# Mutating a minibinder against a putative squalene phytoene synthase

The target is a putative squalene phytoene synthase protein from Dothideomycetes.

Target sequence: MPLNYDSPSFTLQTFIPPHARDAYLAIRAFNIDVARVADQTSNTTVGRMRMQFWRDAVTRALQGSPPKEPVAVLLAHAAESLNARTGGHARLGKSWFLRIISEREKALGNPPFANLAALESLCH

Starting binder sequence: MSSSSSSSSKKEKILNLLESKASFKIIANVIMAESGGNSKKARKRIKKVYKAMLKEMKEVLKEQ

Here is the predicted structure of the unmutated complex.
Amino acid sequence: MPLNYDSPSFTLQTFIPPHARDAYLAIRAFNIDVARVADQTSNTTVGRMRMQFWRDAVTRALQGSPPKEPVAVLLAHAAESLNARTGGHARLGKSWFLRIISEREKALGNPPFANLAALESLCH
Amino acid sequence: MSSSSSSSSKKEKILNLLESKASFKIIANVIMAESGGNSKKARKRIKKVYKAMLKEMKEVLKEQ
Repeated sequence: MPLNYDSPSFTLQTFIPPHARDAYLAIRAFNIDVARVADQTSNTTVGRMRMQFWRDAVTRALQGSPPKEPVAVLLAHAAESLNARTGGHARLGKSWFLRIISEREKALGNPPFANLAALESLCH
Repeated sequence: MSSSSSSSSKKEKILNLLESKASFKIIANVIMAESGGNSKKARKRIKKVYKAMLKEMKEVLKEQ
């Protein structure tokens, strides 16, 4: 009989307000898909083209016109739901998404460790 | 700074922390928006979320 696990992700979801859950899940799915670009491309030029696709997709999703990409549609839904449920007081701003894309793009091809300290400071 | 791990592994951990920080900021903004001006109660909830997210990140980092 398999063990019942109380995973950290499940526990964390119980602390998150209901109308933030879609946004939280959308951000995690987004990070996973953008991370997958490096795994799915061996050519950094193709990888950078995929990163530009994601920049455009995020921009369109947060404007309400996502491309036909599941995570982009999820982002659009989460952004609309968050805006509606908070009366516009909490919004999915695109700056964090664009930052995540840019830092993942810099990591394509496993370049030298030139800017780790700067990246660590952003996470503080 | 001592580092014995490969730079690609450490970069992946830091990139996941960047996502976690973005997630935390959105959640905190929602909690503040829900508060209706009760910032003390909202800040307590935000601190609980922060501690829960920090615990999850520590567990992920230990598995690597």

Binding effects are judged from modelled complexes, so structures and outcomes alike are computed, not measured.

## 1. Ile26→Ala

Q: Please excuse the basic question, but what does Ile26→Ala do to the binder's predicted affinity?

A: It reduces it, so the starting design remains the running best. Ile26, on the binder's first helix, rests against target Ile27 and Leu92. With alanine, the binder cannot be placed reliably, perhaps because a methyl group is too short to fill this hydrophobic patch.

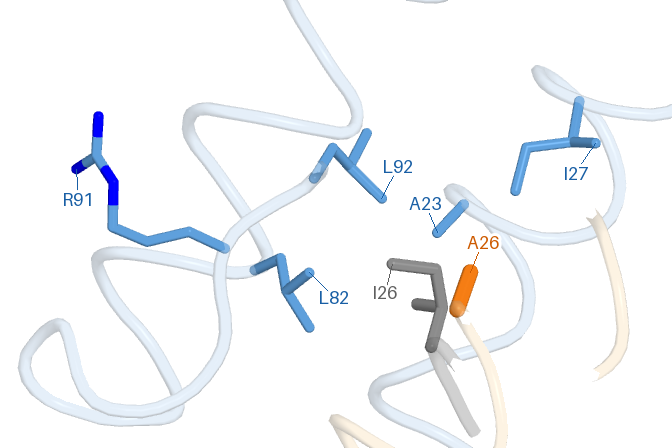
Ile26→Ala near target Ile27, Leu82 and Leu92, with the old side chain gray, the new one orange and target residues blue. Here and below, any dashes link polar atoms that lie close in one sampled model; the text counts only contacts that most of the models share.

## 2. Ala22→Tyr

Q: Does Ala22→Tyr favour binding or disfavour it?

A: It is predicted to favour it, and this variant becomes the running best. Ala22, on the first helix, touches only target Trp96. Tyrosine also reaches target Ile27 and Phe97 and hydrogen-bonds to the backbone of Gly93. Its ring probably fills hydrophobic space that alanine leaves empty.

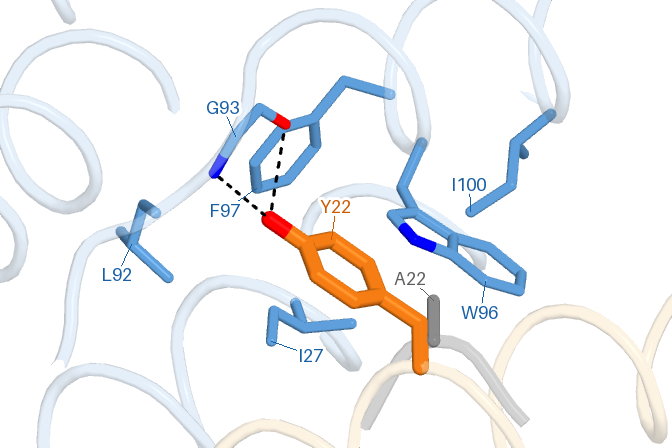
Ala22→Tyr beside target Ile27, Gly93, Trp96 and Phe97.

## 3. Tyr22→Asp

Q: With Tyr22→Asp, would you expect a stronger or weaker binder?

A: Far weaker, by prediction, so Tyr22 stays. The tyrosine lies against target Ile27, Trp96 and Phe97, whereas the variant has no dependable modelled position. Aspartate likely offers too little surface and carries a charge that is costly to bury.

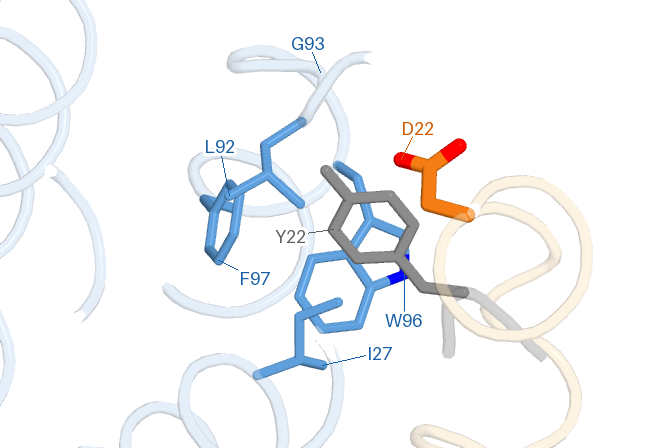
Tyr22→Asp beside target Ile27, Trp96 and Phe97.

## 4. Glu34→Tyr

Q: What does Glu34→Tyr do to predicted affinity?

A: It raises it, giving a new running best. Glu34, late in the first helix, touches target Pro17 and His19. Tyrosine lies against target His19, Leu82 and Arg85, with hydrogen bonds to the His19 and Leu82 backbones. The binder also shifts: its Glu19 gains a salt bridge to target Arg104, and its Tyr22 meets target Arg99 and Ile100, while some other contacts lapse. The benefit may therefore extend beyond the ring's own packing.

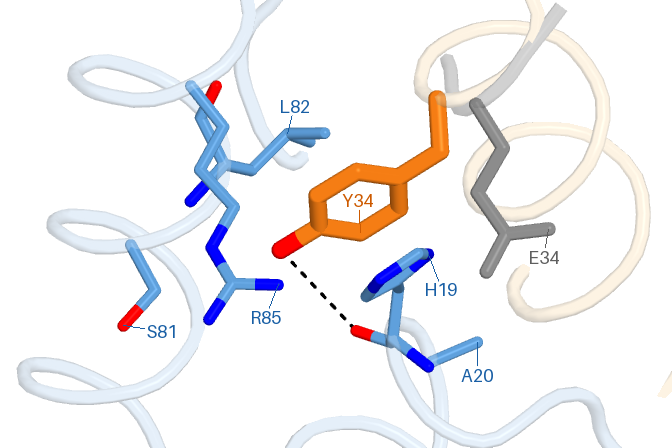
Glu34→Tyr near target His19, Leu82 and Arg85, with the old binder overlaid on the new pose.

## 5. Glu12→Lys and Ala52→Arg

Q: Do Glu12→Lys and Ala52→Arg together favour binding or disfavour it?

A: They disfavour it in the prediction, and neither is kept. Glu12, on the first helix, forms a salt bridge with target Arg104; lysine loses it and only grazes target Asp39. On the second helix, Ala52 touches target Phe15, while arginine just brushes target Thr11. Reversing the charge near an arginine is a plausible cause, but the binder also moves, and neither mutation is tested alone.

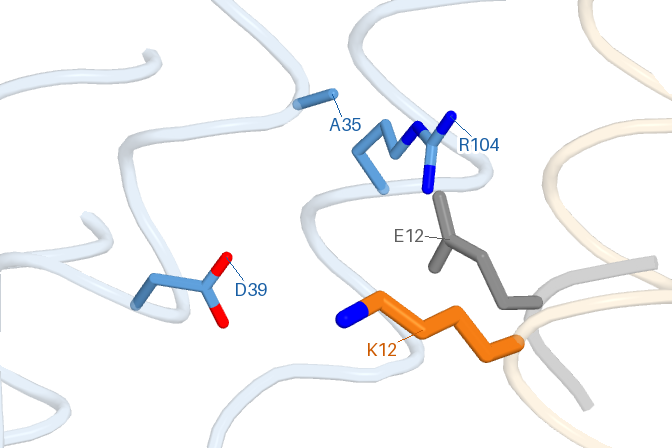
Glu12→Lys with target Ala35, Asp39 and Arg104.

## 6. Leu18→Arg and Ala33→His

Q: Would Leu18→Arg with Ala33→His make a stronger or weaker binder?

A: A much weaker one is predicted, so both first-helix mutations are dropped. Leu18 leans on target Glu103, and arginine makes a salt bridge with it. Ala33 lightly touches target Leu82, Thr86 and Ala90, and histidine settles against Ala90. These contacts do not explain the large loss, but a new salt bridge evidently guarantees no gain.

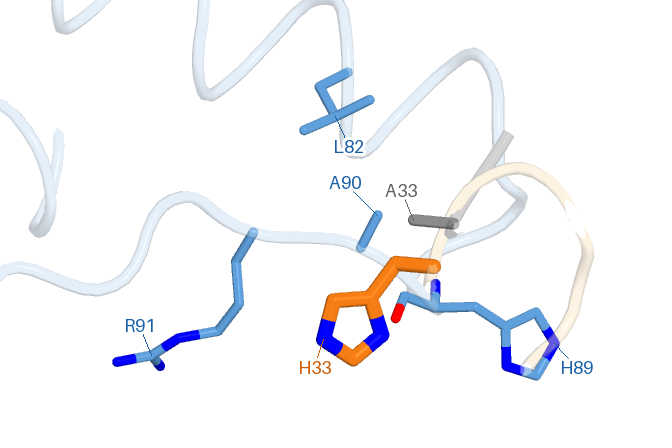
Ala33→His near target Leu82, His89 and Ala90.

## 7. Tyr34→Asn

Q: How does Tyr34→Asn affect computed affinity?

A: It lowers it, and the running best keeps Tyr34. Asparagine only skims target His19 and Arg85, giving up tyrosine's packing and backbone hydrogen bonds. The binder shifts, and its Glu19 loses the salt bridge to target Arg104. A short polar side chain seems to cover this patch poorly.

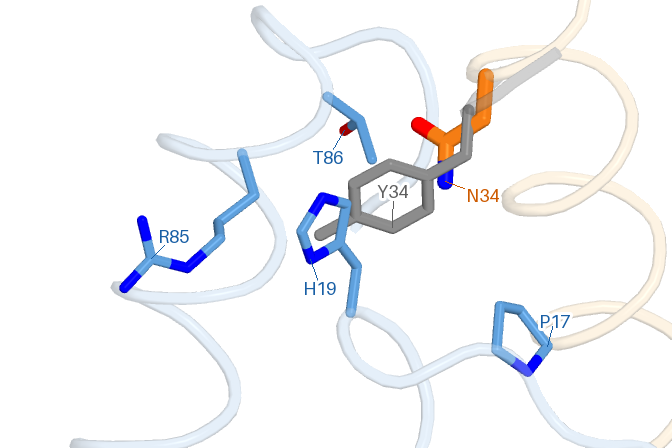
Tyr34→Asn near target His19 and Arg85, with the old binder superimposed on the new pose.

## 8. Leu15→Phe and Glu19→Leu

Q: Is binding favoured or disfavoured by Leu15→Phe with Glu19→Leu?

A: It is predicted to be strongly disfavoured, and the running best stands. On the first helix, Leu15 fits against target Glu103, Arg104 and Ala107, while Glu19 touches target Asn31 and pairs with Arg104. The variant's placement is too uncertain to read contacts from. Crowding by the ring, loss of the salt bridge, or both could be responsible.

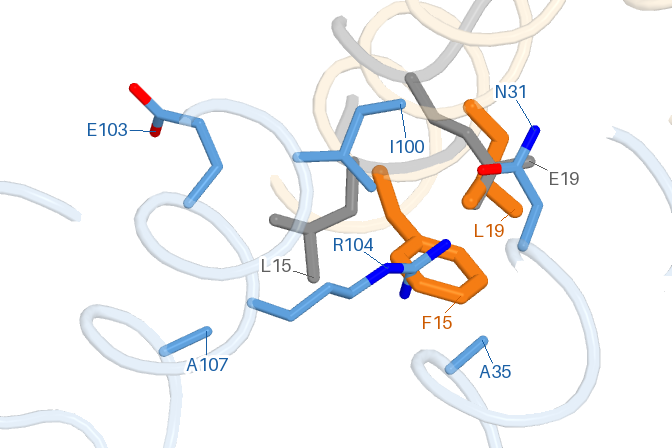
Leu15→Phe and Glu19→Leu laid onto the earlier design's pose, near target Asn31, Glu103, Arg104 and Ala107.

## 9. Tyr34→Leu and Lys48→Arg

Q: After Tyr34→Leu and Lys48→Arg, would you call the binder stronger or weaker?

A: Stronger, as modelled, and both enter the running best. Leu34 lacks tyrosine's hydrogen bonds but still meets target His19, Leu82 and Arg85, and adds Ala20. On the second helix, position 48 touches target Phe15 as either lysine or arginine. This suggests that nonpolar packing matters more than hydrogen bonding at position 34, though either mutation could supply the gain.

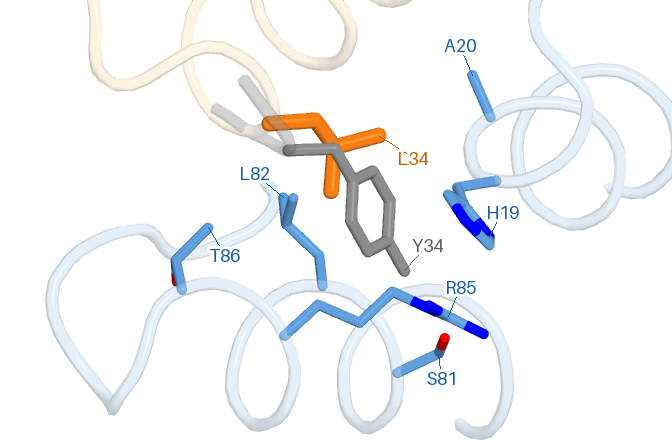
Tyr34→Leu among target His19, Ala20, Leu82 and Arg85.

## 10. Ile26→Asn and Met53→Glu

Q: What do Ile26→Asn and Met53→Glu do to predicted affinity?

A: They reduce it sharply and are discarded. Binder Ile26 now nestles against target Ile27, Trp96 and Phe97, while Met53, on the second helix, hardly reaches target Leu12. No trustworthy arrangement emerges for the variant. As with alanine earlier, losing hydrophobic bulk at position 26 is a likely cause, although the glutamate may contribute.

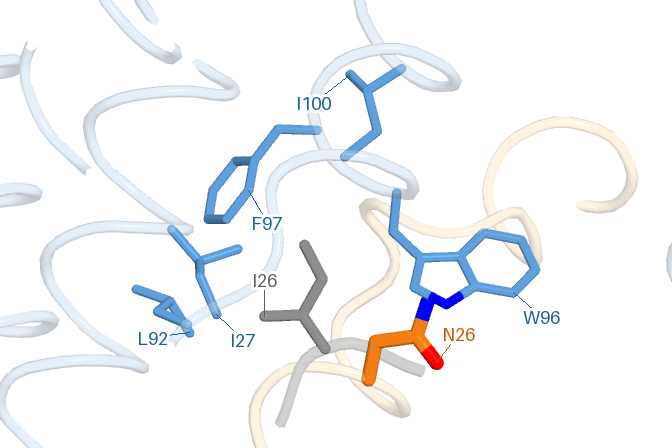
Ile26→Asn overlaid on the earlier design's pose, near target Ile27, Leu92, Trp96 and Phe97.

## 11. Asn16→Gln and Lys21→Tyr

Q: Do Asn16→Gln and Lys21→Tyr favour binding or disfavour it?

A: They are computed to favour it, and both first-helix mutations join the running best. Asn16 hydrogen-bonds to target Arg104, which glutamine only brushes. Lys21 touches target Cys123, whereas tyrosine lies against target Leu122. The binder shifts, bringing its Ile14 and Leu15 onto target Asn115 and its Leu18 onto target Ala118, while its Ala52 leaves target Phe15. A ring against leucine and the new seating may both help, but the mutations' effects cannot be separated.

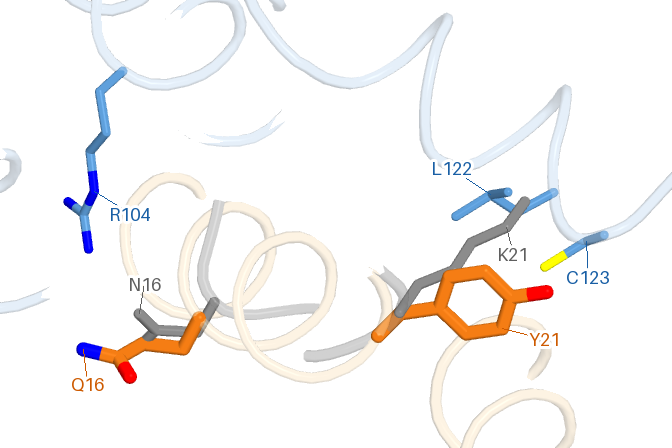
Lys21→Tyr and Asn16→Gln with target Arg104, Leu122 and Cys123.

## 12. Ile27→Leu and Arg45→Glu

Q: Would Ile27→Leu with Arg45→Glu leave the binder stronger or weaker?

A: Neither; predicted binding is comparable, and the running best is unchanged. On the first helix, leucine keeps isoleucine's contacts with target Tyr24 and Ile27 but loses Leu12 and Ala23. On the second, position 45 touches target Phe15 with either charge, which suggests that the side chain's carbon stretch is what serves there.

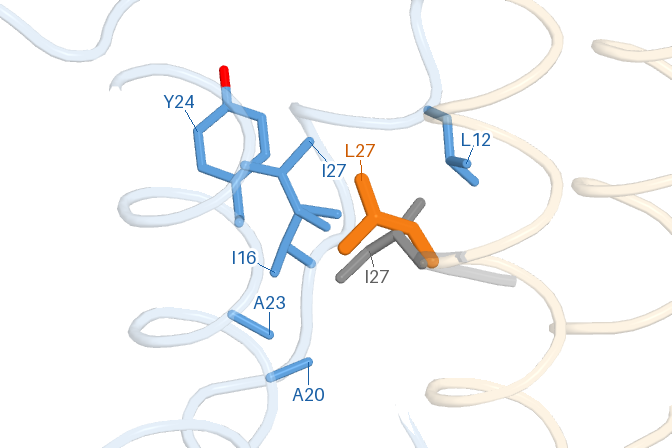
Binder Ile27→Leu near target Leu12, Ala23, Tyr24 and Ile27.

## 13. Ser20→Asp and Tyr21→Asp

Q: What happens to modelled affinity with Ser20→Asp and Tyr21→Asp?

A: It falls, so neither is carried forward. On the first helix, Ser20 grazes target Ser9 and Tyr21 covers target Leu122. Neither aspartate keeps a consistent contact, and binder Met57 also parts from target Leu119. Losing the ring beside a hydrophobic surface probably hurts, though the added charges may matter too.

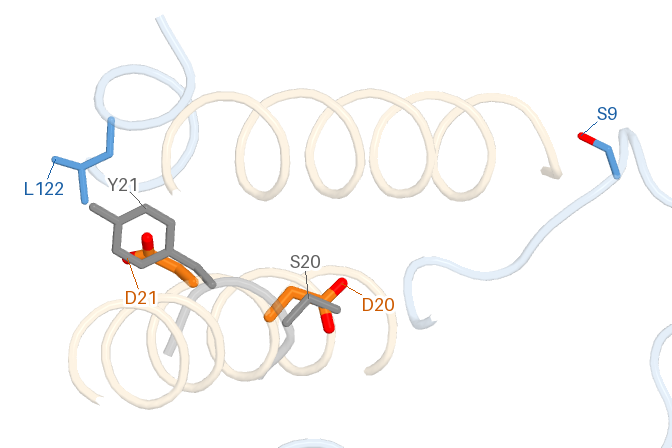
Tyr21→Asp and Ser20→Asp with target Ser9 and Leu122.

## 14. Leu18→Ile

Q: Does Leu18→Ile favour or disfavour predicted binding?

A: Neither, it seems, and Leu18 stays on the first helix. Both side chains touch target Glu103, Asn115 and Leu119, and isoleucine trades target Ala118 for Leu122. The site appears to accept either shape of a similarly sized hydrophobic residue.

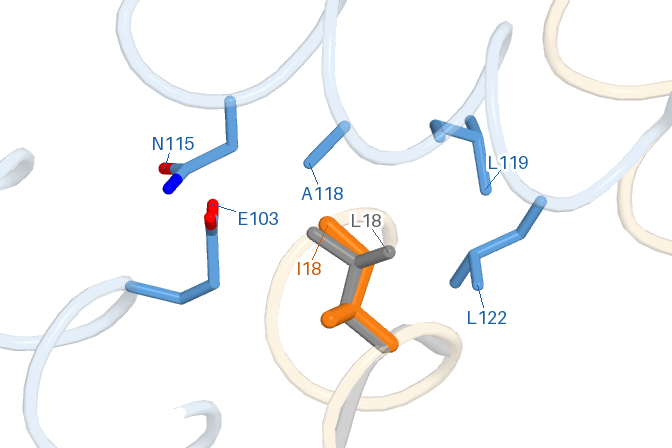
Leu18→Ile among target Glu103, Asn115, Ala118, Leu119 and Leu122.

## 15. Ala52→Gly and Lys62→Asn

Q: With Ala52→Gly and Lys62→Asn, is the binder expected to be stronger or weaker?

A: About the same, so the running best holds. Neither second-helix position has a lasting contact with the target, before or after, which probably explains the lack of effect.

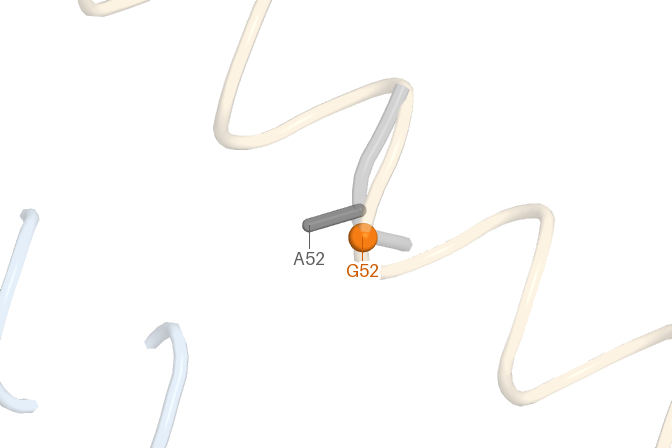
Ala52→Gly, with no target residue close enough to draw.

## 16. Phe24→Trp and Arg45→Tyr

Q: What do Phe24→Trp and Arg45→Tyr do to predicted affinity?

A: They leave it about where it is and are not adopted. Phe24, on the first helix, touches target Leu12, while tryptophan meets target Ile16. On the second helix, tyrosine keeps arginine's contact with target Phe15. Some packing elsewhere lapses, so the new rings seem to rearrange contacts without improving the fit.

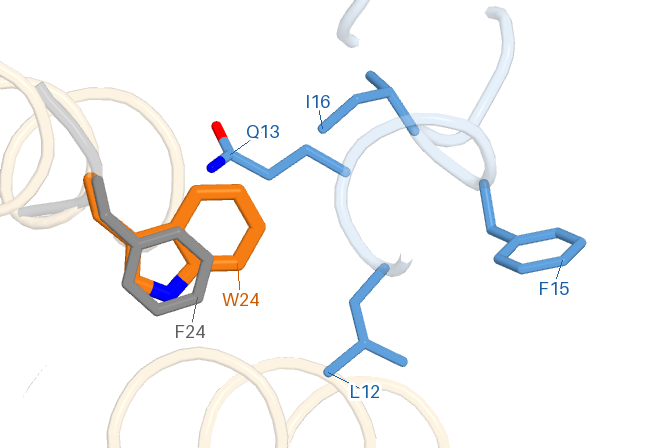
Phe24→Trp near target Leu12, Phe15 and Ile16.

## The final design

The best design overall is variant 11, which carries Asn16→Gln, Lys21→Tyr, Ala22→Tyr, Glu34→Leu and Lys48→Arg. It is predicted to bind far better than the start, and its interface is modelled with confidence.

Final sequence: MSSSSSSSSKKEKILQLLESYYSFKIIANVIMALSGGNSKKARKRIKRVYKAMLKEMKEVLKEQ

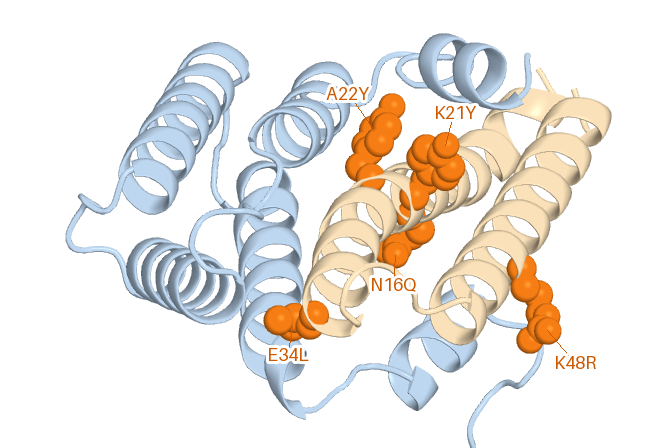
The final complex, with the target pale blue, the binder pale orange and side chains that differ from the start as orange spheres.

## What this target wants from a binder

The predictions favour a first helix that lays hydrophobic side chains across target Ile27, Leu92, Trp96, Phe97 and Ile100. Binder positions 22 and 26 have the clearest support: tyrosine does better than alanine or aspartate at 22, and isoleucine does better than alanine at 26. At binder position 34, they favour leucine or tyrosine against target His19 and Arg85.

Evidence from paired mutations is less direct. It favours keeping Leu15, a leucine or isoleucine at 18 and Tyr21 in the binder, along with glutamates at 12 and 19 to pair with target Arg104. The binder's second helix adds Met57 and Leu61 against target Leu119 and Cys123, though neither is tested. Binder positions 45 and 62 appear tolerant, and 24 and 27 seem to accept similar hydrophobic residues.

The predictions argue against small or charged residues at binder position 22, small or polar ones at 26, and glutamate or asparagine at 34. More tentatively, they also disfavour arginine at 18, aspartates at 20 and 21, and removing either glutamate that faces target Arg104.